Engineer: The site on this rhodanese-like domain-containing protein from Fodinibius mixes charged side chains, amides and backbone groups with a little greasy surface. How does a nanobody pay for stripping water from something so polar?

The target is: MQRISATHLHDRMTSENRPVLINALSEEAFEAKRIPGSINITEHNLECATNVIPDKDQDIVVYCANADCDASPKLAEKLTEMGYNNVWDFEEGLAGWRSEGYRLTGTDVS

The starting nanobody is: QVQLVESGGGLVQAEGSLRLSCLVSGDISSEYYMGWYRQAPGKQREFVARISSYGSTRYADSVRGRFTISKDNSKKTLYLQMGSLQPEDTAVYYCRLAGYKVYWGQGTQVTVSS

In silico complex, binder last:
């Protein structure tokens, strides 16, 4: 599984070649705290991915809470099996994003 | 600055072979996807194959078993070995690098005659 660091993800999110950024956590966790520009897709509603991301060549980055969370690598693998050609795992997740000082958004973020 | 330069295209008879090269100049991130895409006249650009920085490959169904993607890290070069070529493979072939940014090459023409 191809990995992406927090600094590379931040650069990509602020560029013209922005990937689709997927938060693999529960809907409740997503609403509370997320990387700006994320959408929420989990293994429970994975079939929705084809409607939301119809282009199989779209770059996709998946993340969850931290490096110990396996929701993101599992979801990234499933998306690859569905035919998405350029899937990345941001394994450091919210923890890595916060440790670099990058902004989060959500109901629990001040 | 990253530049991608394709080469190796040309005219070949059906069932023939070609090897495309994509030379990368500039600084490449340690994590990336590199790939080949192609565009026939009047059609949309379509995926052919890609390889990750770790060597994981994927192929379009139409080329699986006939084409092989590979890379040489020391030469900063991506390859596409094309075998059992058919007239339907006629297209401009483009190299793509997705790393810090997304880059495309200028393309190289492949023409397969019957």
């Amino acid at each position: 599984m191809q990995r992406i660091s927090a600094t590379h993800l931040h650069d990509r999110m602020t560029s013209e070649n922005r990937p689709v950024l997927i938060n693999a956590l529960s809907e409740e966790a997503f609403e509370a705290k997320r990387i700006p520009g994320s959408i929420n897709i989990t293994e429970h509603n994975l079939e929705c991915a084809t409607n939301v991301i119809p282009d199989k060549d779209q770059d996709i980055v998946v993340y969850c809470a931290n490096a110990d969370c396996d929701a993101s690598p599992k979801l990234a693998e499933k998306l690859t099996e569905m035919g998405y050609n350029n899937v990345w795992d941001f394994e450091e997740g919210l923890a890595g994003w916060r440790s670099e000082g990058y902004r989060l958004t959500g109901t629990d973020v001040s | 600055q990253v530049q991608l330069v394709e080469s190796g295209g040309g005219l070949v008879q059906a069932e023939g072979s070609l090897r495309l090269s994509c030379l990368v100049s500039g600084d490449i991130s340690s994590e990336y996807y590199m790939g080949w895409y192609r565009q026939a006249p009047g059609k949309q650009r379509e995926f052919v194959a890609r390889i990750s920085s770790y060597g994981s490959t994927r192929y379009a169904d139409s080329v699986r078993g006939r084409f092989t993607i590979s890379k040489d890290n020391s030469k900063k070069t991506l390859y596409l070995q094309m075998g059992s070529l058919q007239p339907e493979d006629t297209a401009v072939y483009y190299c793509r690098l997705a790393g810090y940014k997304v880059y495309w090459g200028q393309g190289t023409q492949v023409t397969v005659s019957s």

Analyst: Generally, by giving buried polar groups new partners. Every structure and binding outcome here is computed, not measured. Numbering runs sequentially along each chain, without an antibody scheme, and each mutant faces the best design so far, the parent sequence.

Engineer: After Tyr33Phe in CDR1 and Arg96Phe in CDR3, does the binder hold on more or less avidly?

Analyst: Far less avidly, the predictions say, with no reliable pose. In the parent, Tyr33 lies against target Gln2, Asn86, Val87 and Trp88 and hydrogen-bonds to the Val87 backbone, while Arg96 forms a salt bridge with target Asp59. Phenylalanine offers neither hydroxyl nor charge, so either loss could matter.

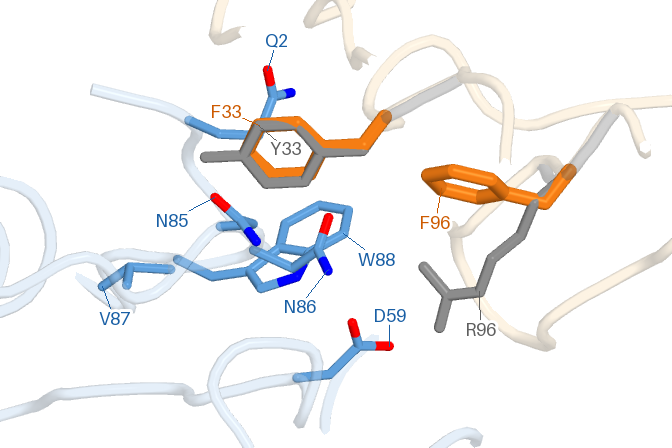
Tyr33Phe and Arg96Phe laid onto the parent's pose near target Val87 and Asp59, with old side chains gray, new ones orange and target residues blue. Each close-up shows one of several predicted models, with close polar atoms joined by dashes; the description keeps to bonds found in a majority of the models.

Engineer: How do Tyr32Leu in CDR1 and Ala98Ile in CDR3 change affinity?

Analyst: They probably lower it sharply, and placement becomes uncertain. Tyr32 only grazes target Gln2 and Trp88, and Ala98 grazes Asp59 and Trp88. Such light contacts explain little, though isoleucine may crowd the charged Asp59.

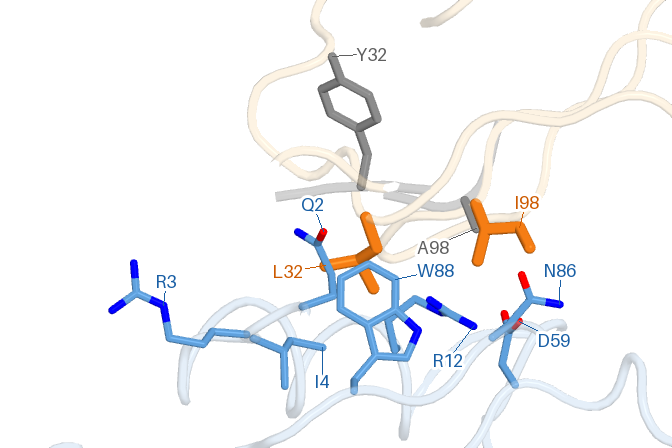
Tyr32Leu and Ala98Ile laid onto the parent's pose near target Gln2, Asp59 and Trp88.

Engineer: Is Arg96Asn with Ala98Ser an upgrade or a downgrade?

Analyst: A large predicted downgrade, without a trustworthy pose. Asparagine is shorter than arginine and neutral, so I suspect the missing salt bridge to target Asp59.

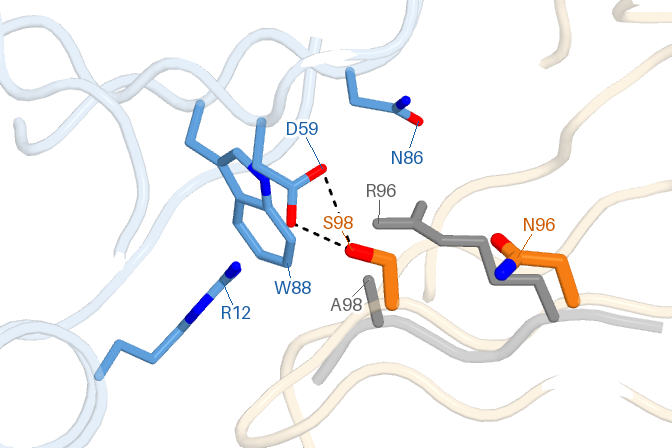
Arg96Asn and Ala98Ser near target Arg12 and Asp59.

Engineer: After Ser52Gly and Arg58Ser in CDR2, is binding more or less avid?

Analyst: Less avid, the model suggests. Arg58 hydrogen-bonds to target Asn85 and the Thr80 backbone and rests against Gly83; serine merely brushes Asn85. Gly52 also gives up most of serine's contact with target Gln2. Both replacements may be too short.

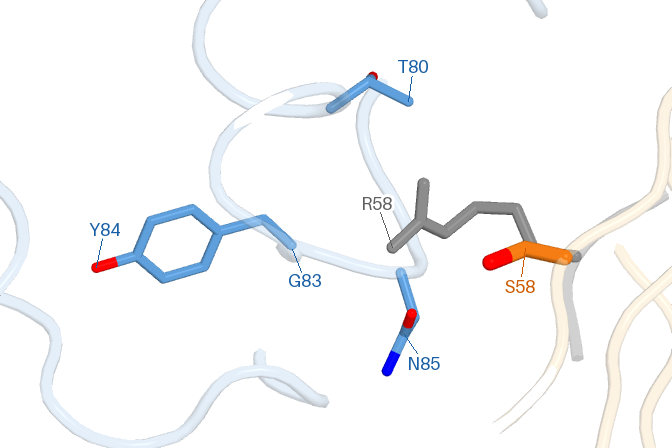
Arg58Ser near target Thr80, Gly83 and Asn85.

Engineer: What do Arg58Lys and, in CDR3, Lys101Arg do to affinity?

Analyst: They probably raise it, and both are carried forward. Lys58 loses the bond to target Thr80 but lies against it and still bonds to Asn85. Where Lys101 skimmed target Arg12, arginine bonds to the Asp11 backbone and meets Ser15. Binder Glu31 also gains a bond to the target's Ser5 backbone. Neither substitution can claim the credit alone.

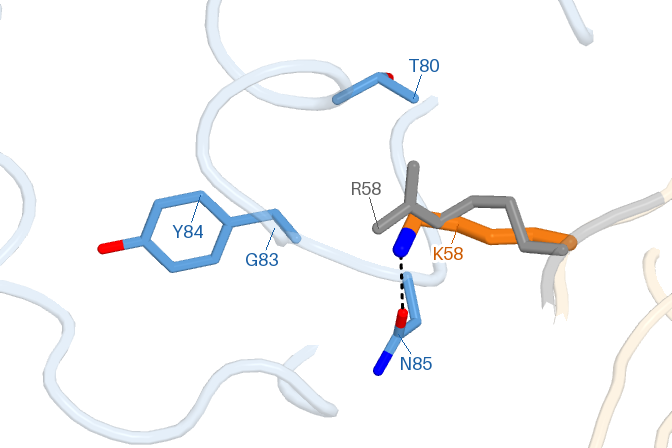
Arg58Lys near target Thr80 and Asn85.

Engineer: Is Lys58Asn with Arg101Asn a step up or down?

Analyst: A long step down in predicted binding, with no dependable pose. Asparagine can hydrogen-bond, but at 58 it may lack the reach to target Thr80 and Asn85. Arg101's contacts are at stake too.

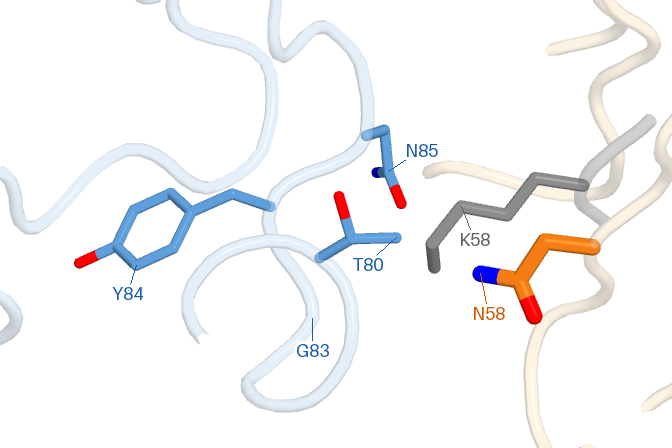
Lys58Asn near target Thr80 and Asn85.

Engineer: Do Tyr33Phe and Arg96Leu make binding more or less avid?

Analyst: Much less avid in the model, which cannot settle on a pose. Leucine would relieve Arg96's like-charge approach to target Arg12, but forfeits the Asp59 salt bridge. Tyr33's hydroxyl goes too, so the causes stay entangled.

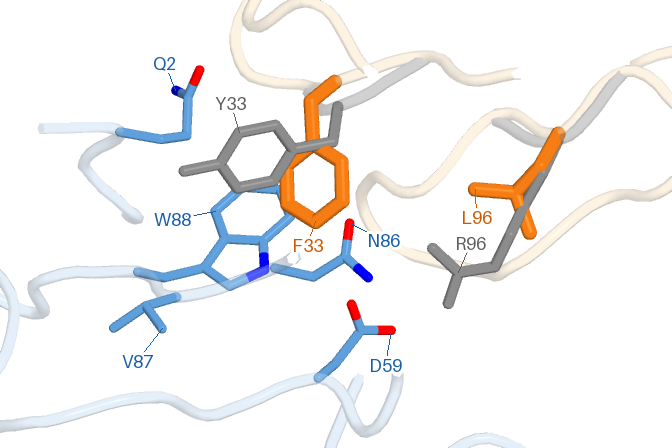
Tyr33Phe and Arg96Leu laid onto the parent's pose near target Val87 and Asp59.

Engineer: How does affinity respond to Arg50Ser and Lys58Val in CDR2?

Analyst: It is expected to fall steeply, and the pose is unresolved. Arg50 bonds to the backbone of target Asn85, and Lys58 bonds to the same residue. Short replacements plausibly leave that loop unheld.

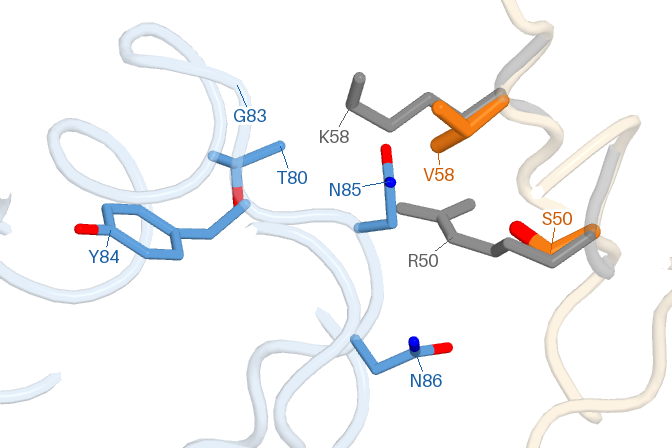
Arg50Ser and Lys58Val laid onto the parent's pose near target Thr80 and Asn85.

Engineer: Upgrade or downgrade for Glu31Gln in CDR1 with Ser52His?

Analyst: A severe downgrade, as modelled, with no credible placement. Glu31 lies along target Arg3 and Ile4 and bonds to His8 and the Ser5 backbone. Glutamine keeps its shape without its charge, while histidine may be too bulky beside target Gln2.

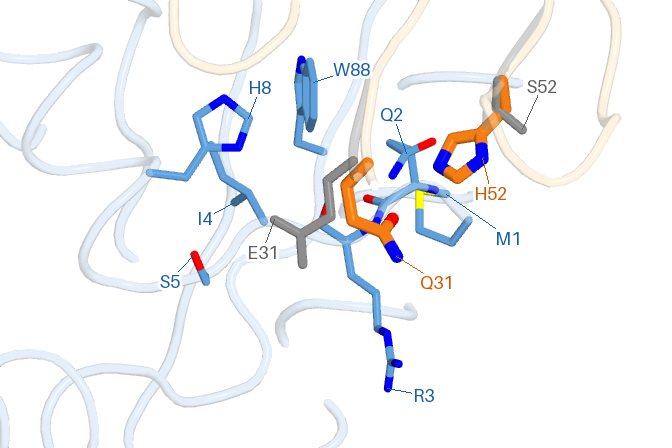
Glu31Gln and Ser52His laid onto the parent's pose near target Gln2, Arg3, Ser5 and His8.

Engineer: After Gly99Ser in CDR3, is the grip tighter or looser?

Analyst: Tighter, by prediction, and Ser99 joins the parent sequence. Like glycine, it hardly meets target Arg12. Elsewhere, binder Glu31 trades target Ile4, Ser5 and His8 for a bond to Gln2, and binder Tyr54 bonds to target Arg3. Serine may restrain the loop, but its own contacts don't explain the gain.

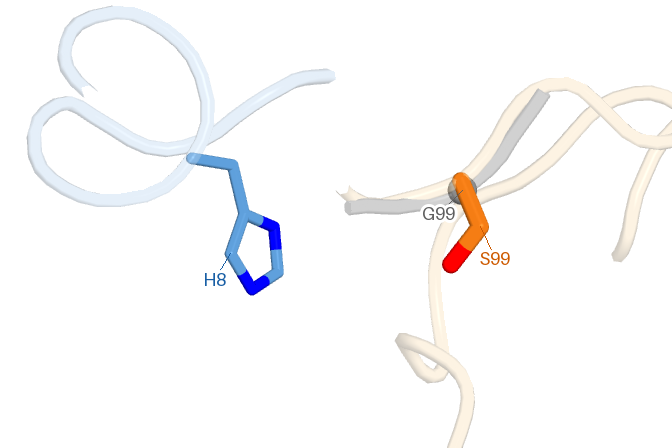
Gly99Ser near target His8.

Engineer: How do Ser52Gly and Ser53Asn in CDR2 affect affinity?

Analyst: They probably lower it. Ser53 bonds to target Gln2 through both backbone and side chain; asparagine loses the backbone bond. Gly52 again draws away from Gln2, and binder Glu31 switches its bond from there to the target's Arg3 backbone. The hold on Gln2 seems to matter.

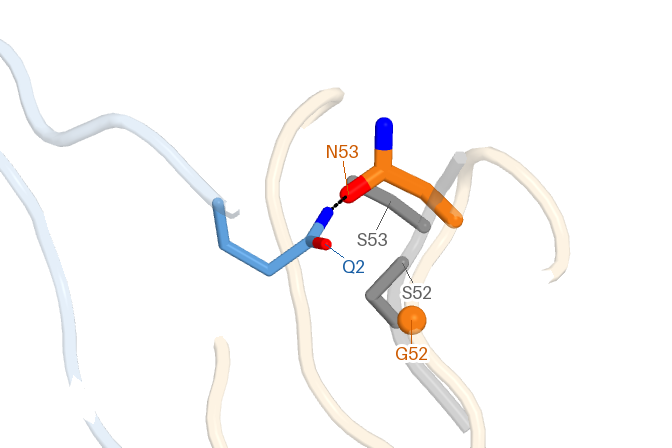
Ser52Gly and Ser53Asn beside target Gln2.

Engineer: Is Met34Leu in CDR1 with Arg101Gly an upgrade or a downgrade?

Analyst: A predicted upgrade, and both stay. Neither residue at 34 steadily meets the target. Gly101 surrenders arginine's contacts with target Asp11 and Ser15 and just skims Arg12, while binder Glu31 leaves target Gln2 for Ile4 and Ser5. The benefit may be indirect. Arg101 looks dispensable, which points suspicion at position 58 in the earlier double asparagine mutant.

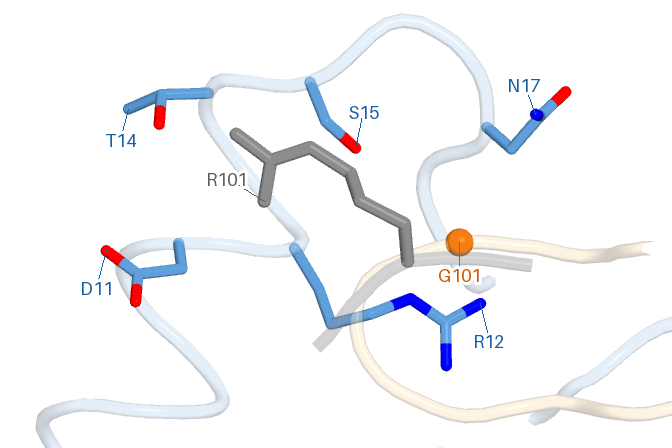
Arg101Gly near target Asp11, Arg12 and Ser15.

Engineer: After Tyr54Asp in CDR2, is binding more or less avid?

Analyst: Apparently neither; predicted binding is about unchanged, so the parent stands. The ring rests on target Gln2 and Arg3, whereas aspartate only brushes Met1 and Gln2. Backbone bonds from binder Tyr32 to target Gln2 and binder Ser99 to target Arg12 also disappear, at little apparent cost.

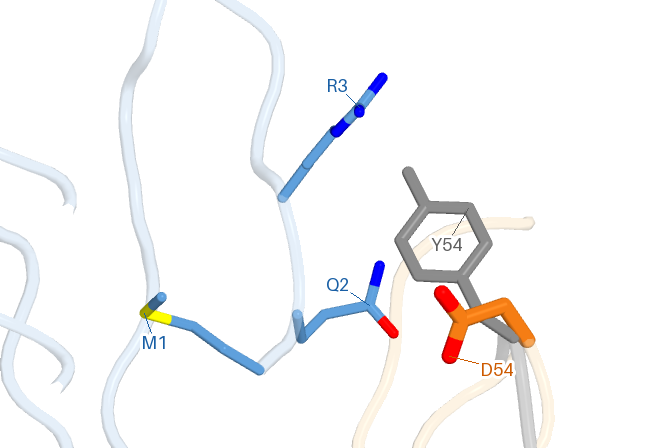
Tyr54Asp near target Met1, Gln2 and Arg3.

Engineer: What happens to affinity with Ser52Asp and Ala98Ser?

Analyst: It probably rises, and both enter the parent sequence. Asp52 sits against target Gln2 as serine did. Ser98 turns alanine's glancing contact into hydrogen bonds with target Arg12 and Asp59, though binder residues 31 to 33 lose some contact with target Gln2 and Ser5. A small hydroxyl plausibly suits that charged pair, but Asp52 may contribute. Ser98's presence here also implicates Arg96Asn in their earlier pairing.

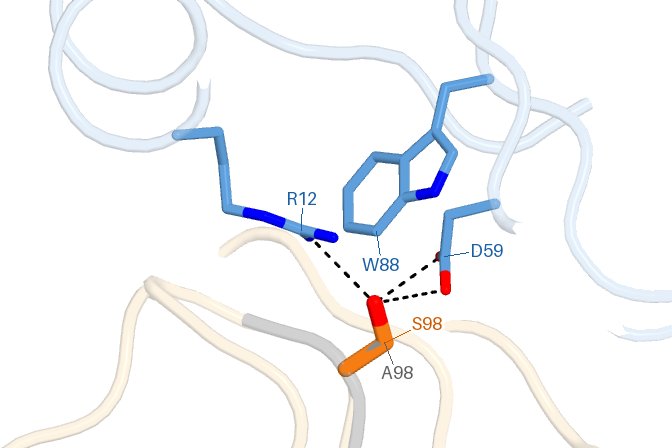
Ala98Ser near target Arg12, Asp59 and Trp88.

Engineer: Is Tyr33Glu a step up or down?

Analyst: Far down in predicted binding, with no convincing pose, and this substitution stands alone. Tyrosine covers target Gln2, Asn86, Val87 and Trp88 while bonding to the Val87 backbone. Glutamate lacks the ring and would probably bury an unpaired charge.

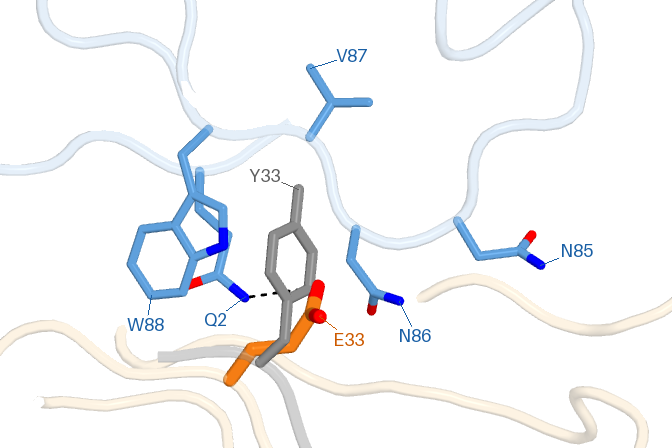
Tyr33Glu near target Gln2, Asn86, Val87 and Trp88.

Engineer: With Tyr32Phe and Arg50Ser, is binding more or less avid?

Analyst: Much less avid, the model indicates, and the pose is doubtful. Tyr32 has only marginal contact with target Gln2 and Trp88, so losing Arg50's bond to the target's Asn85 backbone is the likelier cause.

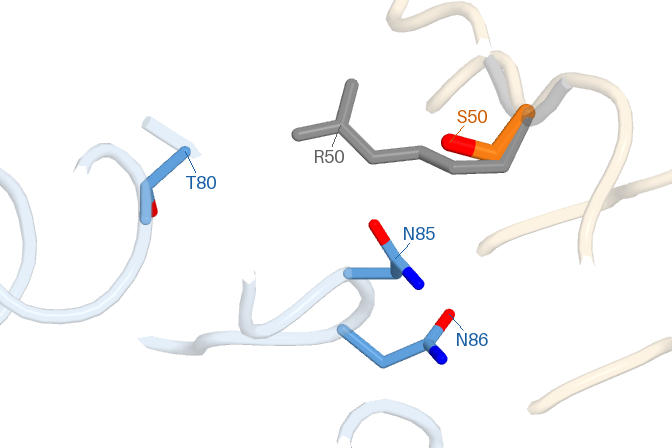
Arg50Ser laid onto the parent's pose near target Thr80, Asn85 and Asn86.

Engineer: How do Ser29Leu and Tyr32Thr in CDR1 change affinity?

Analyst: They probably leave it about unchanged, and neither is kept. Leu29 loses serine's bond to target His8, while Thr32 stays as peripheral as tyrosine. Binder Val102 leaves target Asn17, but binder Glu31 settles against target Ser5 and His8, and binder Tyr100 against target Asp11, perhaps compensating.

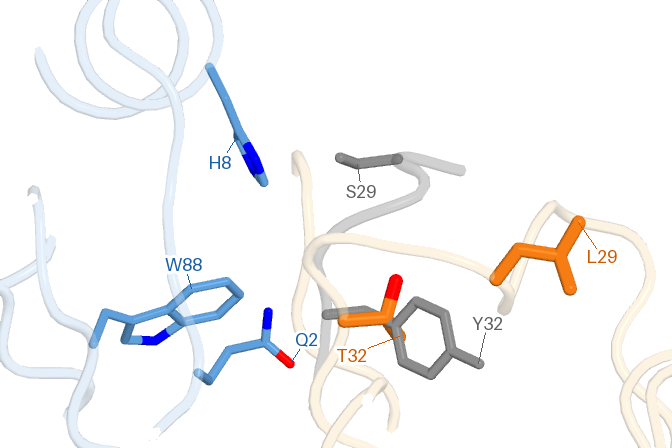
Ser29Leu and Tyr32Thr near target Gln2, His8 and Trp88.

Engineer: Is Tyr32Arg with Ser53Arg an upgrade or a downgrade?

Analyst: A large predicted downgrade. Arg32 still only grazes target Gln2 and Trp88. Arg53 leans on Gln2 and keeps the backbone bond but loses serine's side-chain bond, and binder Ser29 lets go of target His8 as Tyr100 meets target Asp11. Added positive charge near target Arg3 might hurt; the contacts alone hardly explain so large a drop.

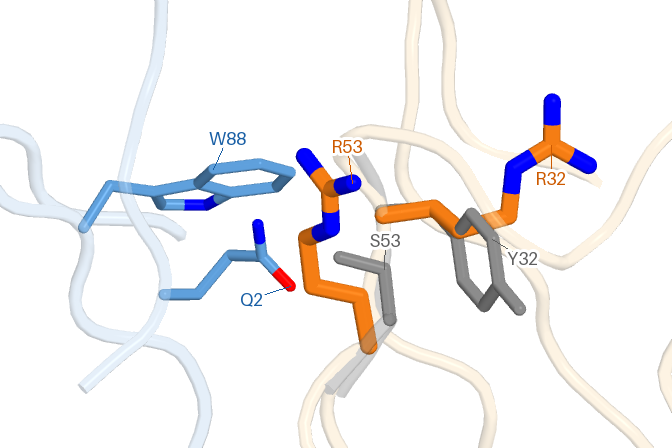
Tyr32Arg and Ser53Arg near target Gln2 and Trp88.

Engineer: Which design comes out best overall?

Analyst: The one carrying Met34Leu, Ser52Asp, Arg58Lys, Ala98Ser, Gly99Ser and Lys101Gly. It is predicted to bind far better than the start, with a confidently modelled interface.

Its sequence is: QVQLVESGGGLVQAEGSLRLSCLVSGDISSEYYLGWYRQAPGKQREFVARIDSYGSTKYADSVRGRFTISKDNSKKTLYLQMGSLQPEDTAVYYCRLSSYGVYWGQGTQVTVSS

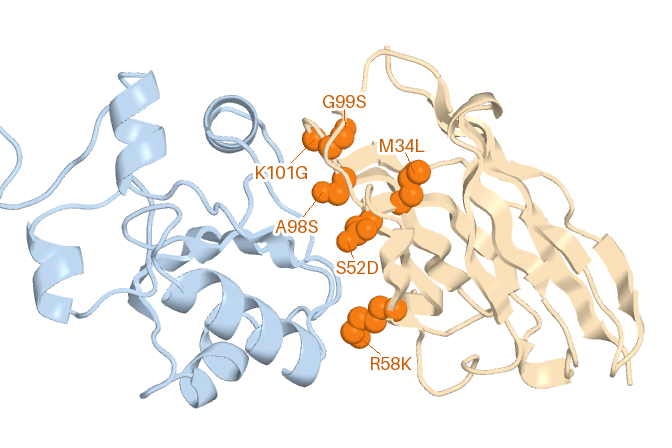
The final complex, with the target pale blue, the binder pale orange and side chains that differ from the start as orange spheres.

Engineer: So what does this target want from a binder?

Analyst: The predictions favor a tyrosine at 33, lying over target Val87 and Trp88 and bonding to the strand's backbone, surrounded by polar partners. They favor long, positive side chains where reach is needed: Arg50 and Lys58 for target Asn85, and Arg96 for target Asp59. Compact polar residues suit the closer spots: Asp52 and Ser53 at target Gln2, Ser98 between target Arg12 and Asp59, and Ser99 beside it. Binder Glu31 and Tyr100 meet target His8, while framework Tyr37 and Phe47 meet target Asp57 and Asn85, respectively. Positions 29, 54 and 101 look more forgiving.

The predictions argue against replacing Tyr33, swapping 50, 58 or 96 for short or greasy residues, glycine at 52, and bulk at 52, 53 or 98. Most of those warnings come from paired substitutions, so only Tyr33's importance is shown in isolation.